# Designing a minibinder for Romboutsia dUTP diphosphatase

The target is dUTP diphosphatase from Romboutsia.

Target sequence: MNNKVIDFTYALEKQKTFSKLLEDKKGIKQPSDIYNVPYSFILGLNSELYEIVNAAKMHKSYSKEKIDRDHVIEECADLLSWIGNTANFLEVKLITEVQEIQITAPEVIVVSLNDKINRLTWKKRVARYTLTDKILPLFVELIYSLGFDLNDLEEAYHKKMDKNILELEQGIWRN

Starting binder: DDDVREAFESLLRKAIEIKGPISPERIKKHYKLFLKELETGQDSGSAEDDLKLFDESSLDALDDQ

Modelled complex:
């Protein structure tokens, strides 16, 4: 019995910190909706998913350009940021157990992720399941399919968010 | 809907881990309650609140119907 526990609690905490600072510095408040995940979260998740596609050139099989792997993992960290925001809205932990990680082509995983992200339109109780049991395992699969591990992701995430927090504190952050 | 049933089954599995086995008859009642709460917008605000669906007292609302 080889259960793997995947834990992104660090992203929940960091996103809470960033959201509080954003409210304090810019007056920007997180969406509230009793019944449904806001469309802005669904759009944000999909937007960052396709930035990964662009960075990894998944749709340009003919390209001879070198892939900037630092850029790829940075876009993965941006997707993790939106996953964290969505989890905080849903008040759910980013902890999941998987028995088996199946590695397949990253473009197949992207299409599956897009499908599950679009299903977040259901009420919070169903959306929590979709996020933790469908989206999160697929996101981990994507990371491995791109040739990274979860340490690579965590390092890139903290680097990106620490920069964002510093810039917001200094009044120079733009999105 | 497959997403709705799968979500319920996931919650049920967690409830069984915490509270022990649940009879098939009670599972059917909990599922009816789950569907009613989704329809009426009385969805819980947190993941911790989701498991309250399986509290024994929650079924009283169905029995009064």
């Amino acid at each position: 019995m080889n259960n793997k526990v995947i834990d992104f609690t660090y992203a929940l905490e960091k996103q809470k910190t960033f959201s509080k600072l954003l409210e304090d510095k810019k007056g920007i408040k997180q969406p509230s909706d009793i019944y449904n995940v806001p469309y802005s979260f669904i759009l944000g998740l999909n937007s960052e998913l396709y930035e990964i596609v662009n960075a990894a050139k998944m749709h340009k099989s003919y390209s001879k350009e070198k892939i900037d792997r630092d850029h790829v993992i940075e876009e993965c960290a941006d997707l993790l940021s939106w996953i964290g925001n969505t989890a905080n809205f849903l008040e759910v932990k980013l902890i999941t157990e998987v028995q088996e990680i199946q590695i397949t082509a990253p473009e197949v995983i992207v299409v599956s992720l897009n499908d599950k992200i679009n299903r977040l339109t259901w009420k919070k109780r169903v959306a929590r399941y979709t996020l933790t049991d469908k989206i999160l395992p697929l996101f981990v699969e994507l990371i491995y399919s791109l040739g990274f591990d979860l340490n690579d992701l965590e390092e890139a995430y903290h680097k990106k968010m620490d920069k964002n927090i510093l810039e917001l504190e200094q009044g120079i952050w733009r999105n | 809907d497959d997403d709705v049933r799968e979500a319920f089954e996931s919650l049920l599995r967690k409830a069984i881990e915490i509270k022990g086995p649940i009879s098939p008859e009670r599972i059917k009642k909990h599922y009816k309650l789950f569907l009613k709460e989704l329809e009426t917008g009385q969805d819980s605000g947190s993941a911790e609140d989701d498991l309250k669906l399986f509290d024994e007292s929650s079924l009283d609302a169905l029995d009064d119907q």

Nothing here comes from a binding measurement; every structure and every effect is a prediction.

## Helix 1 and the start of helix 3

Is the D3E mutant predicted to bind more strongly than the starting design? No, about as well. Near the beginning of the binder's helix 1, Asp3 lies against the target's Arg119 and forms a salt bridge with it. Glu3 does both too, so this pairing seems to tolerate an extra methylene.

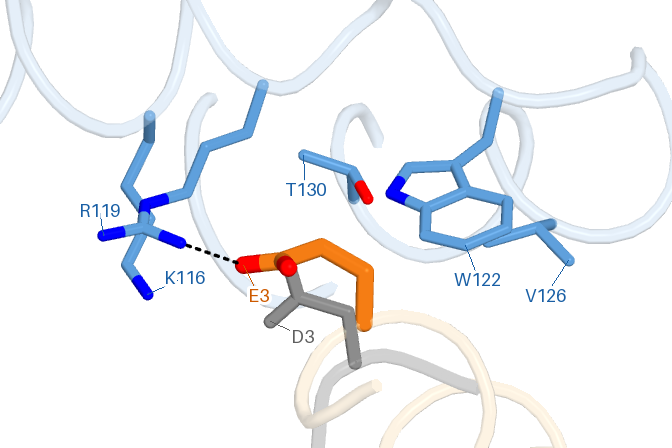
D3E near the target's Arg119 and Trp122, with the old side chain gray, the new one orange and target residues blue. Here and below, any dashes link polar atoms that lie close in one sampled model; the discussion ignores those that don't recur across predictions.

Suppose someone claims that D49E and the incumbent, still the starting design, have about equal predicted affinity. Is that true? It is. Asp49, in the binder's helix 3, only grazes the target's Arg125, and Glu49 makes no lasting contact, so little appears to be at stake.

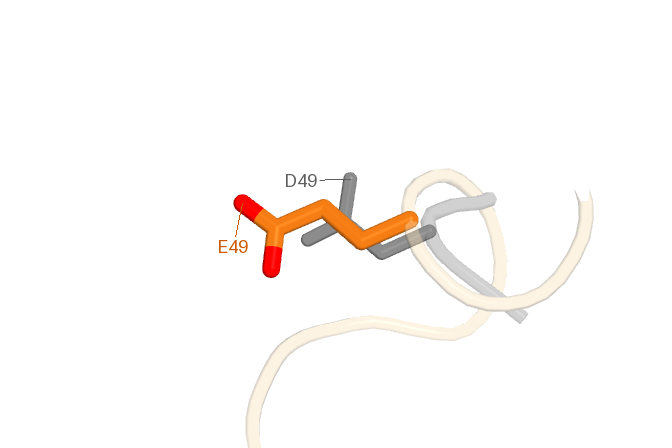
D49E, with no target residue close enough to draw.

Does D3E + K14R + A61S make a better, worse or equivalent binder? A better one in prediction, and it becomes the incumbent. In helix 1, Lys14 has no steady partner, whereas Arg14 rests on the target's Tyr129, hydrogen-bonds to Thr132 and forms a salt bridge with Asp133. The binder's Arg13 now pairs with that aspartate too. Glu3 adds contact with the target's Trp122, while position 61, in helix 4, stays out of the interface. Arginine's broad, hydrogen-bonding tip is a plausible source of the gain, though K14R is not tested alone.

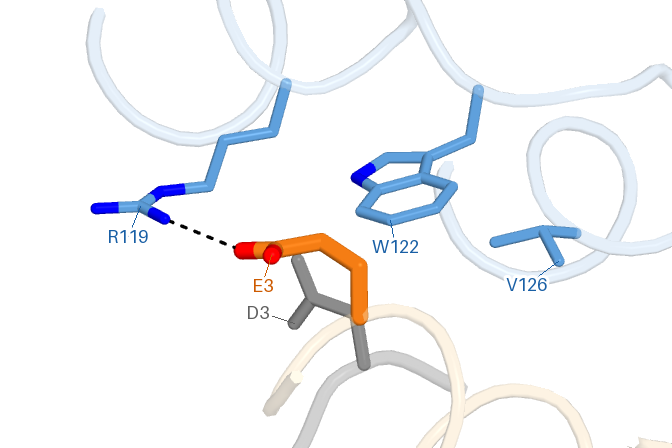
D3E beside the target's Arg119, Trp122 and Val126.

Should we expect R14T to leave binding intact or change it? Predicted binding changes for the worse. Threonine loses all of Arg14's contacts, and the binder's Ser10 loses its hydrogen bond to the target's Asp133. A short, neutral side chain apparently cannot serve this patch, and Arg14 stays.

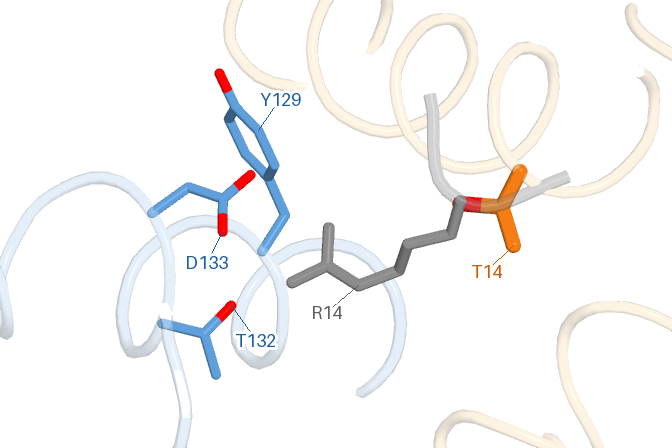
R14T with the target's Tyr129, Thr132 and Asp133.

Is E6D modelled as a stronger binder? Yes, and it is the new incumbent. Glu6, in helix 1, touches the target's Lys134 but makes its salt bridge with Lys116. Asp6 both touches and pairs with Lys134. The shorter acid may hold its charge in a better place, although Glu6 can also reach Lys134 in other designs.

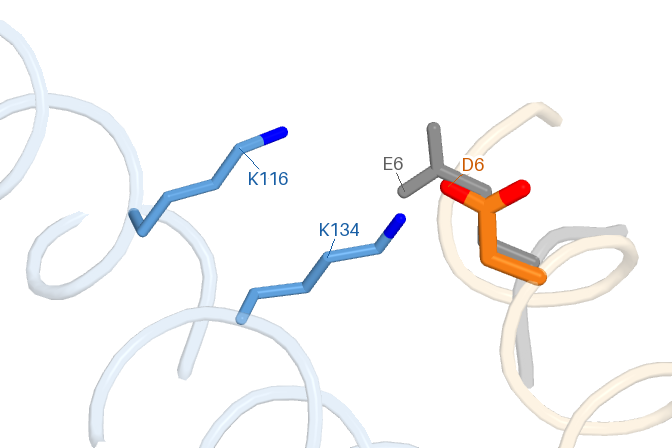
E6D with the target's Lys116 and Lys134.

## Around the target's Lys134 and Arg125

True or false: D6E + E37R + D49Q binds about as well as the incumbent? False; it is predicted to bind worse. Glu6 returns to the target's Lys116, undoing the previous gain. In helix 2, Glu37's salt bridge with the target's Arg125 gives way to two positive charges side by side, while Gln49 has no steady contact. The reversal at 6 and the repulsion at 37 could both contribute.

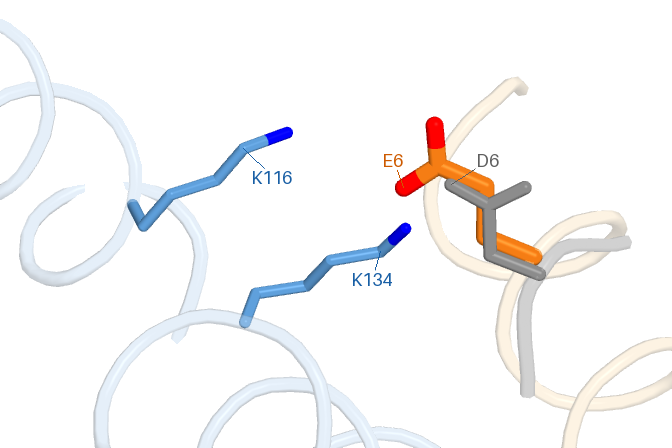
D6E with the target's Lys116 and Lys134.

How would you rate D6Q + R13E + E48K + D50Q: better, worse or equivalent? Far worse in prediction, with no reliable bound arrangement to inspect. In the incumbent, Asp6 pairs with the target's Lys134, Arg13 with Asp133, and helix 3's Asp50 with both Arg125 and Arg128; Glu48 merely brushes the target's Lys93. Neutralizing or reversing so many paired charges probably explains the loss, but no one mutation can be singled out.

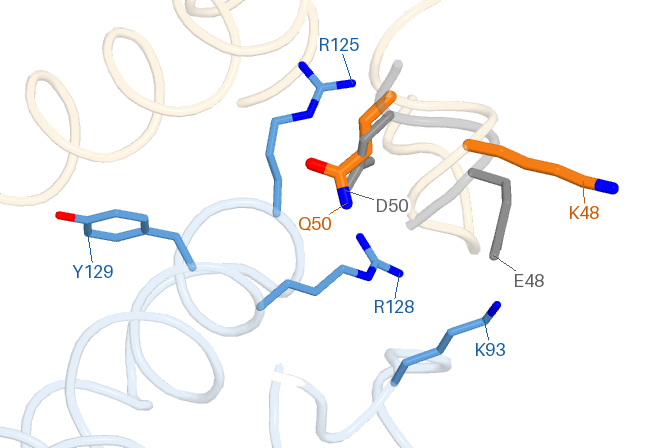
D50Q and E48K near the target's Lys93, Arg125, Arg128 and Tyr129.

Would you expect binding to stay the same with D6F + S10M + G45R? No, the prediction is much poorer. Phe6 and Met10 both lie against the target's Tyr129 and Asp133, but Asp6's salt bridge and Ser10's hydrogen bond are gone. Arg45, in the loop before helix 3, keeps glycine's backbone bond to the target's Arg128 yet brings positive charge close to Arg125. Added bulk seems a poor exchange for matched polar contacts.

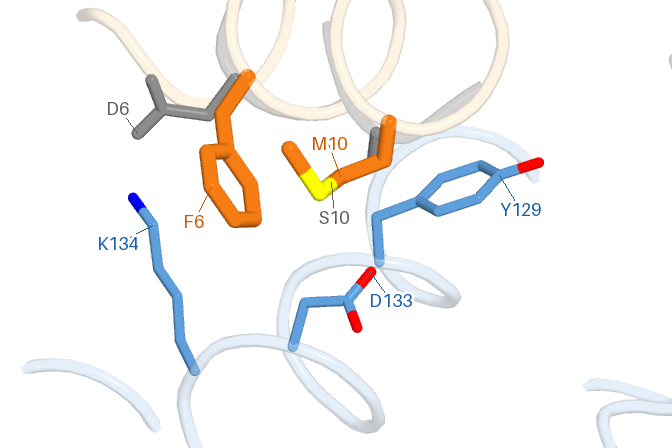
D6F and S10M with the target's Tyr129, Asp133 and Lys134.

Does D6N + L38A + E39D strengthen predicted binding? No, it weakens it greatly. Asn6 still touches the target's Lys134 but has no charge to pair with it. In helix 2, Ala38 keeps a backbone hydrogen bond to the target's Lys123 while losing leucine's side-chain contact with Lys123 and Val126. Position 39 skims that lysine either way, so the changes at 6 and 38 are the likelier causes.

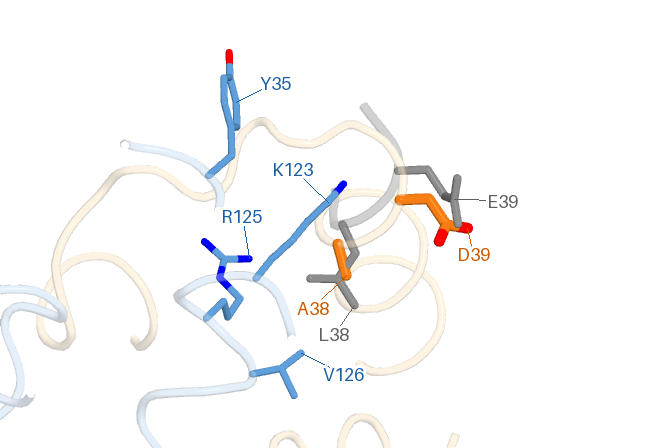
L38A and E39D near the target's Tyr35, Lys123, Arg125 and Val126.

## Along helix 1

Is it true that S10T and the incumbent bind about equally? No, the mutant is predicted to be weaker. Like serine, Thr10 sits against the target's Tyr129 and hydrogen-bonds to Asp133. Farther away, the binder's Ala47 loses touch with the target's Val92, but the local contacts do not explain the drop.

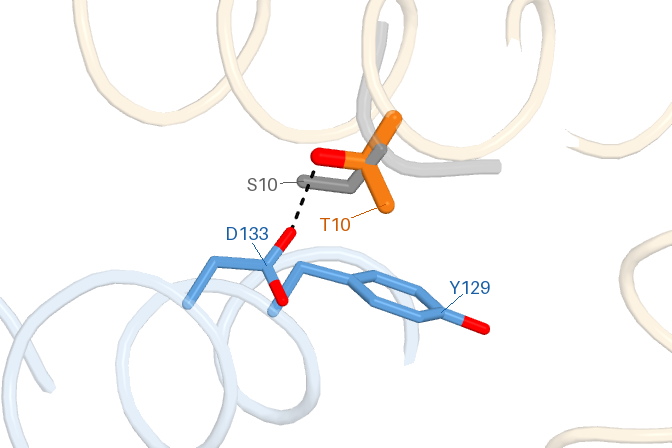
S10T with the target's Tyr129 and Asp133.

Is E3D better, worse or equivalent? Equivalent, as modelled, so Glu3 is retained. Asp3 keeps the salt bridge to the target's Arg119 and adds a hydrogen bond to Trp122, with no evident benefit. Again, either acid serves.

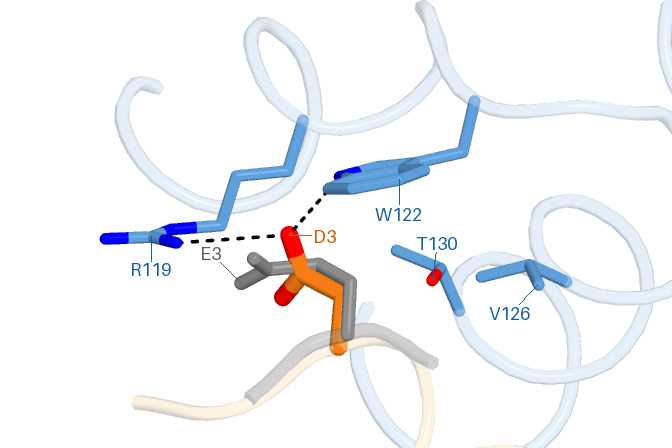
E3D with the target's Arg119, Trp122, Val126 and Thr130.

Should E3D + D6E + R14K preserve binding or alter it? It is predicted to alter it, much for the worse. Asp3 and Glu6 still find positive partners on the target, but Lys14 holds none of arginine's contacts, and the binder's Ser10 and Arg13 both let go of the target's Asp133. With E3D neutral alone, suspicion falls on the other two mutations. Positive charge by itself seems insufficient at 14.

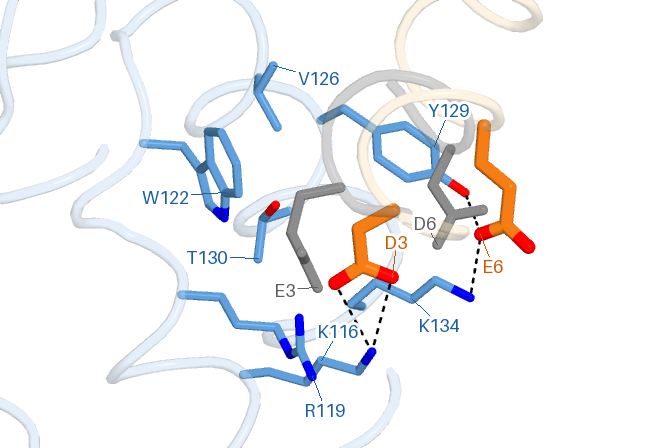
E3D and D6E near the target's Lys116, Arg119, Trp122, Tyr129 and Lys134.

Is L11W expected to be a stronger binder? No, a far weaker one, and its position on the target becomes uncertain. The binder's Leu11 nestles against the target's Tyr129. Tryptophan's large, rigid rings probably do not fit that space.

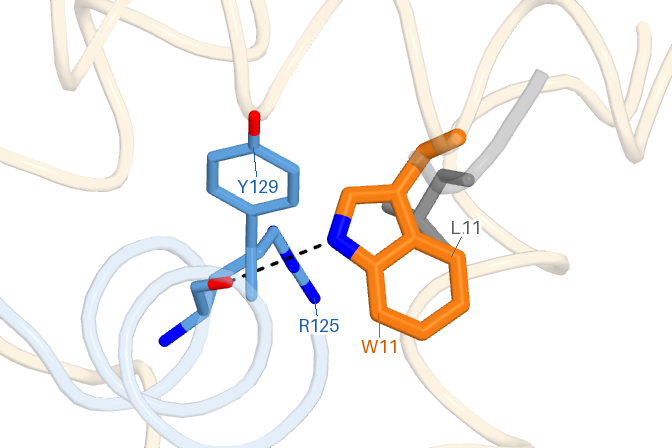
L11W with the target's Arg125 and Tyr129.

Take the claim that R13V + E37D + E48I matches the incumbent. Does it hold? No, computed binding is much worse. Val13 gives up the salt bridge to the target's Asp133, Asp37 keeps the one to Arg125, and Ile48 makes no stable contact. The binder's Ala47 also loses its backbone hydrogen bond to the target's Glu91. Either lost interaction may matter, and these mutations are not separated.

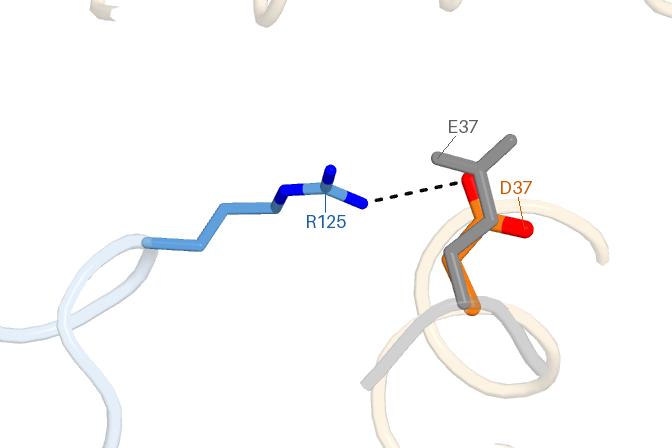
E37D beside the target's Arg125.

Where does D1L stand: better, worse or equivalent? Its predicted binding is equivalent, and the incumbent stays. Asp1, at the binder's tip, leans on the target's Trp122, which Leu1 hardly reaches. A greasy side chain near an aromatic ring evidently need not help.

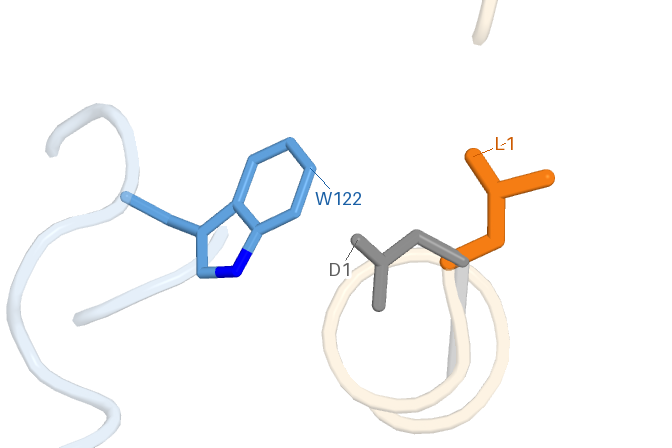
D1L beside the target's Trp122.

Would E17K leave binding as it is, or change it? Predicted binding changes for the better, making this mutant the incumbent. Glu17, farther along helix 1, has no steady partner, but Lys17 forms a salt bridge with Glu97 on a target strand. Reversing the charge likely extends the interface to an unused acid.

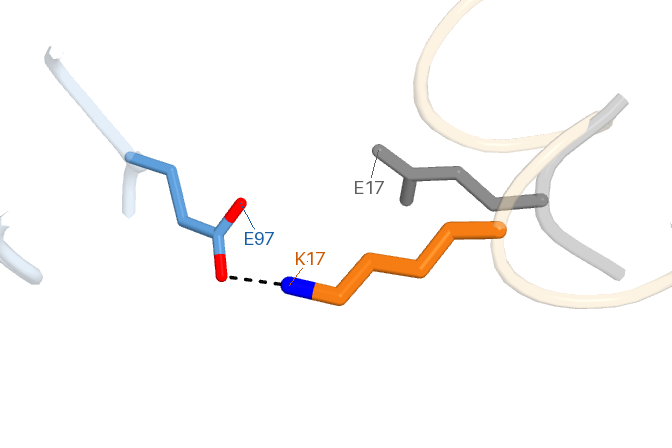
E17K with the target's Glu97.

## Helices 2 and 3 and their connecting loop

Does D50V bind more strongly in prediction? No, far more weakly, and no dependable complex emerges. The binder's Asp50 bridges the target's Arg125 and Arg128 and hydrogen-bonds to Tyr129. Valine can make none of these bonds, and this lone mutation suggests that the carboxylate is an anchor.

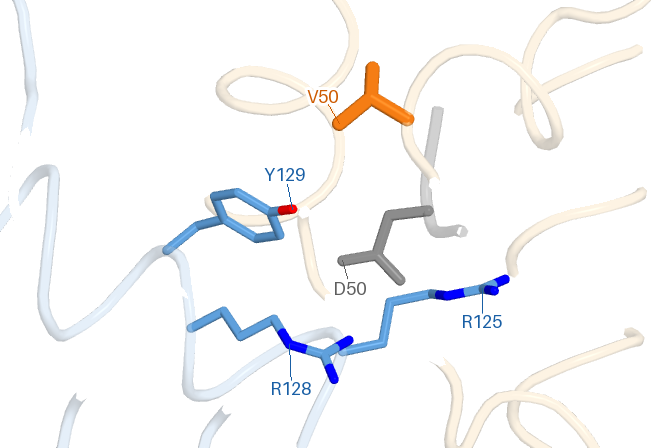
D50V overlaid on the earlier design's pose, with the target's Arg125, Arg128 and Tyr129.

True or false: E3D + F34M + L38A + A47L is about equal to the incumbent? False; predicted binding is far worse, and the binder has no trustworthy placement. In the incumbent, helix 2's Phe34 and Leu38 contact the target's Arg125 and Val126 respectively, and helix 3's Ala47 touches Val92. E3D is harmless alone in an earlier design, so reshaping those three hydrophobic contacts is the likelier trouble.

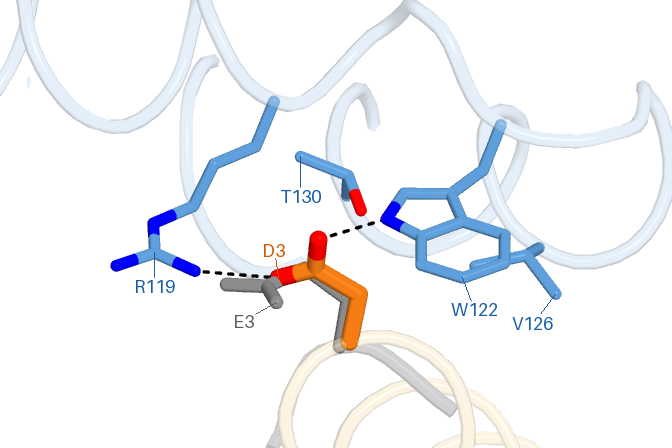
E3D near the target's Arg119, Trp122, Val126 and Thr130.

Is Q42K + D43Q + G45P + A47E a better, worse or equivalent binder? Better, by prediction, and all four mutations are kept. In the loop, position 42 gains a backbone hydrogen bond to the target's Arg125, and position 43 shifts from that arginine to Tyr35. Pro45 keeps the backbone bond to the target's Arg128 and may stiffen the loop. Glu47 retains alanine's contacts with the target's Glu91 and Val92, while also reaching Tyr129 and hydrogen-bonding to the backbone of Lys93. The gain belongs to the group, and comes despite lost contact with the target's Trp122.

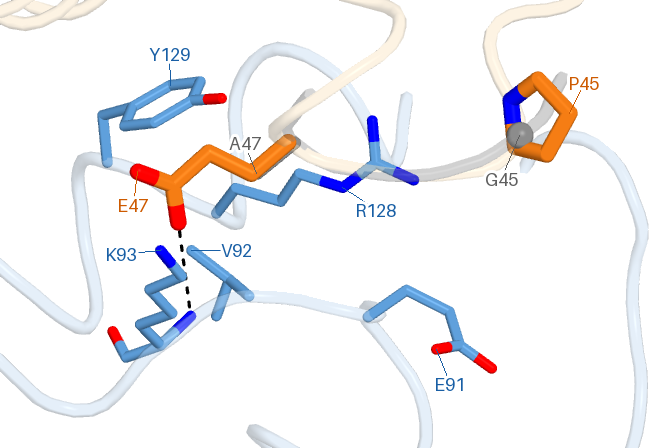
A47E and G45P with the target's Glu91, Val92, Lys93, Arg128 and Tyr129.

## The whole interface

That mutant is the best design overall, predicted to bind far better than the start through a confidently modelled interface. It carries D3E + E6D + K14R + E17K + Q42K + D43Q + G45P + A47E + A61S.

Final binder: DDEVRDAFESLLRRAIKIKGPISPERIKKHYKLFLKELETGKQSPSEEDDLKLFDESSLDSLDDQ

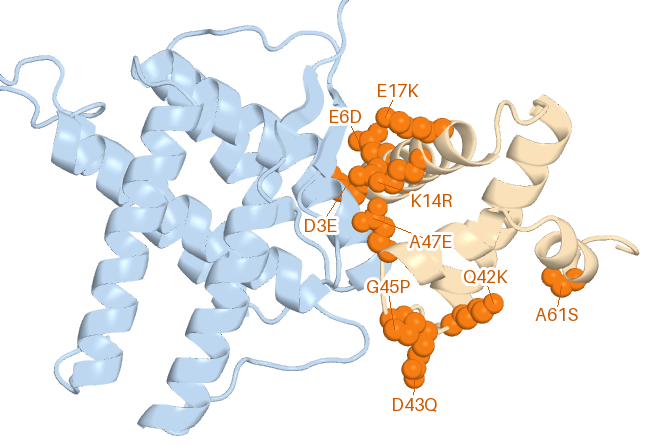
The final complex, with the target pale blue, the binder pale orange and side chains that differ from the start as orange spheres.

The predictions favor a binder that surrounds the target's Tyr129 and matches the charges around it. Facing the target's basic residues, they favor acids: Asp50 for Arg125 and Arg128, an acid at 37 for Arg125, Asp6 for Lys134, and either acid at 3 for Arg119. Facing its acidic residues, they favor Arg14 and probably Arg13 for Asp133, and Lys17 for Glu97.

Between these charges, the favored binder keeps Ser10 and Leu11 against the target's Tyr129 and probably needs Leu38 against Val126. Lys42, Gln43, Pro45 and Glu47 are favored as a set, while positions 1 and 49 tolerate the single changes tried. The predictions discourage bulk at 10 or 11, threonine or lysine at 14 and removal of the acid at 50. Less certainly, they also argue against an uncharged residue at 6 and against arginine at 37 or 45, beside the target's Arg125.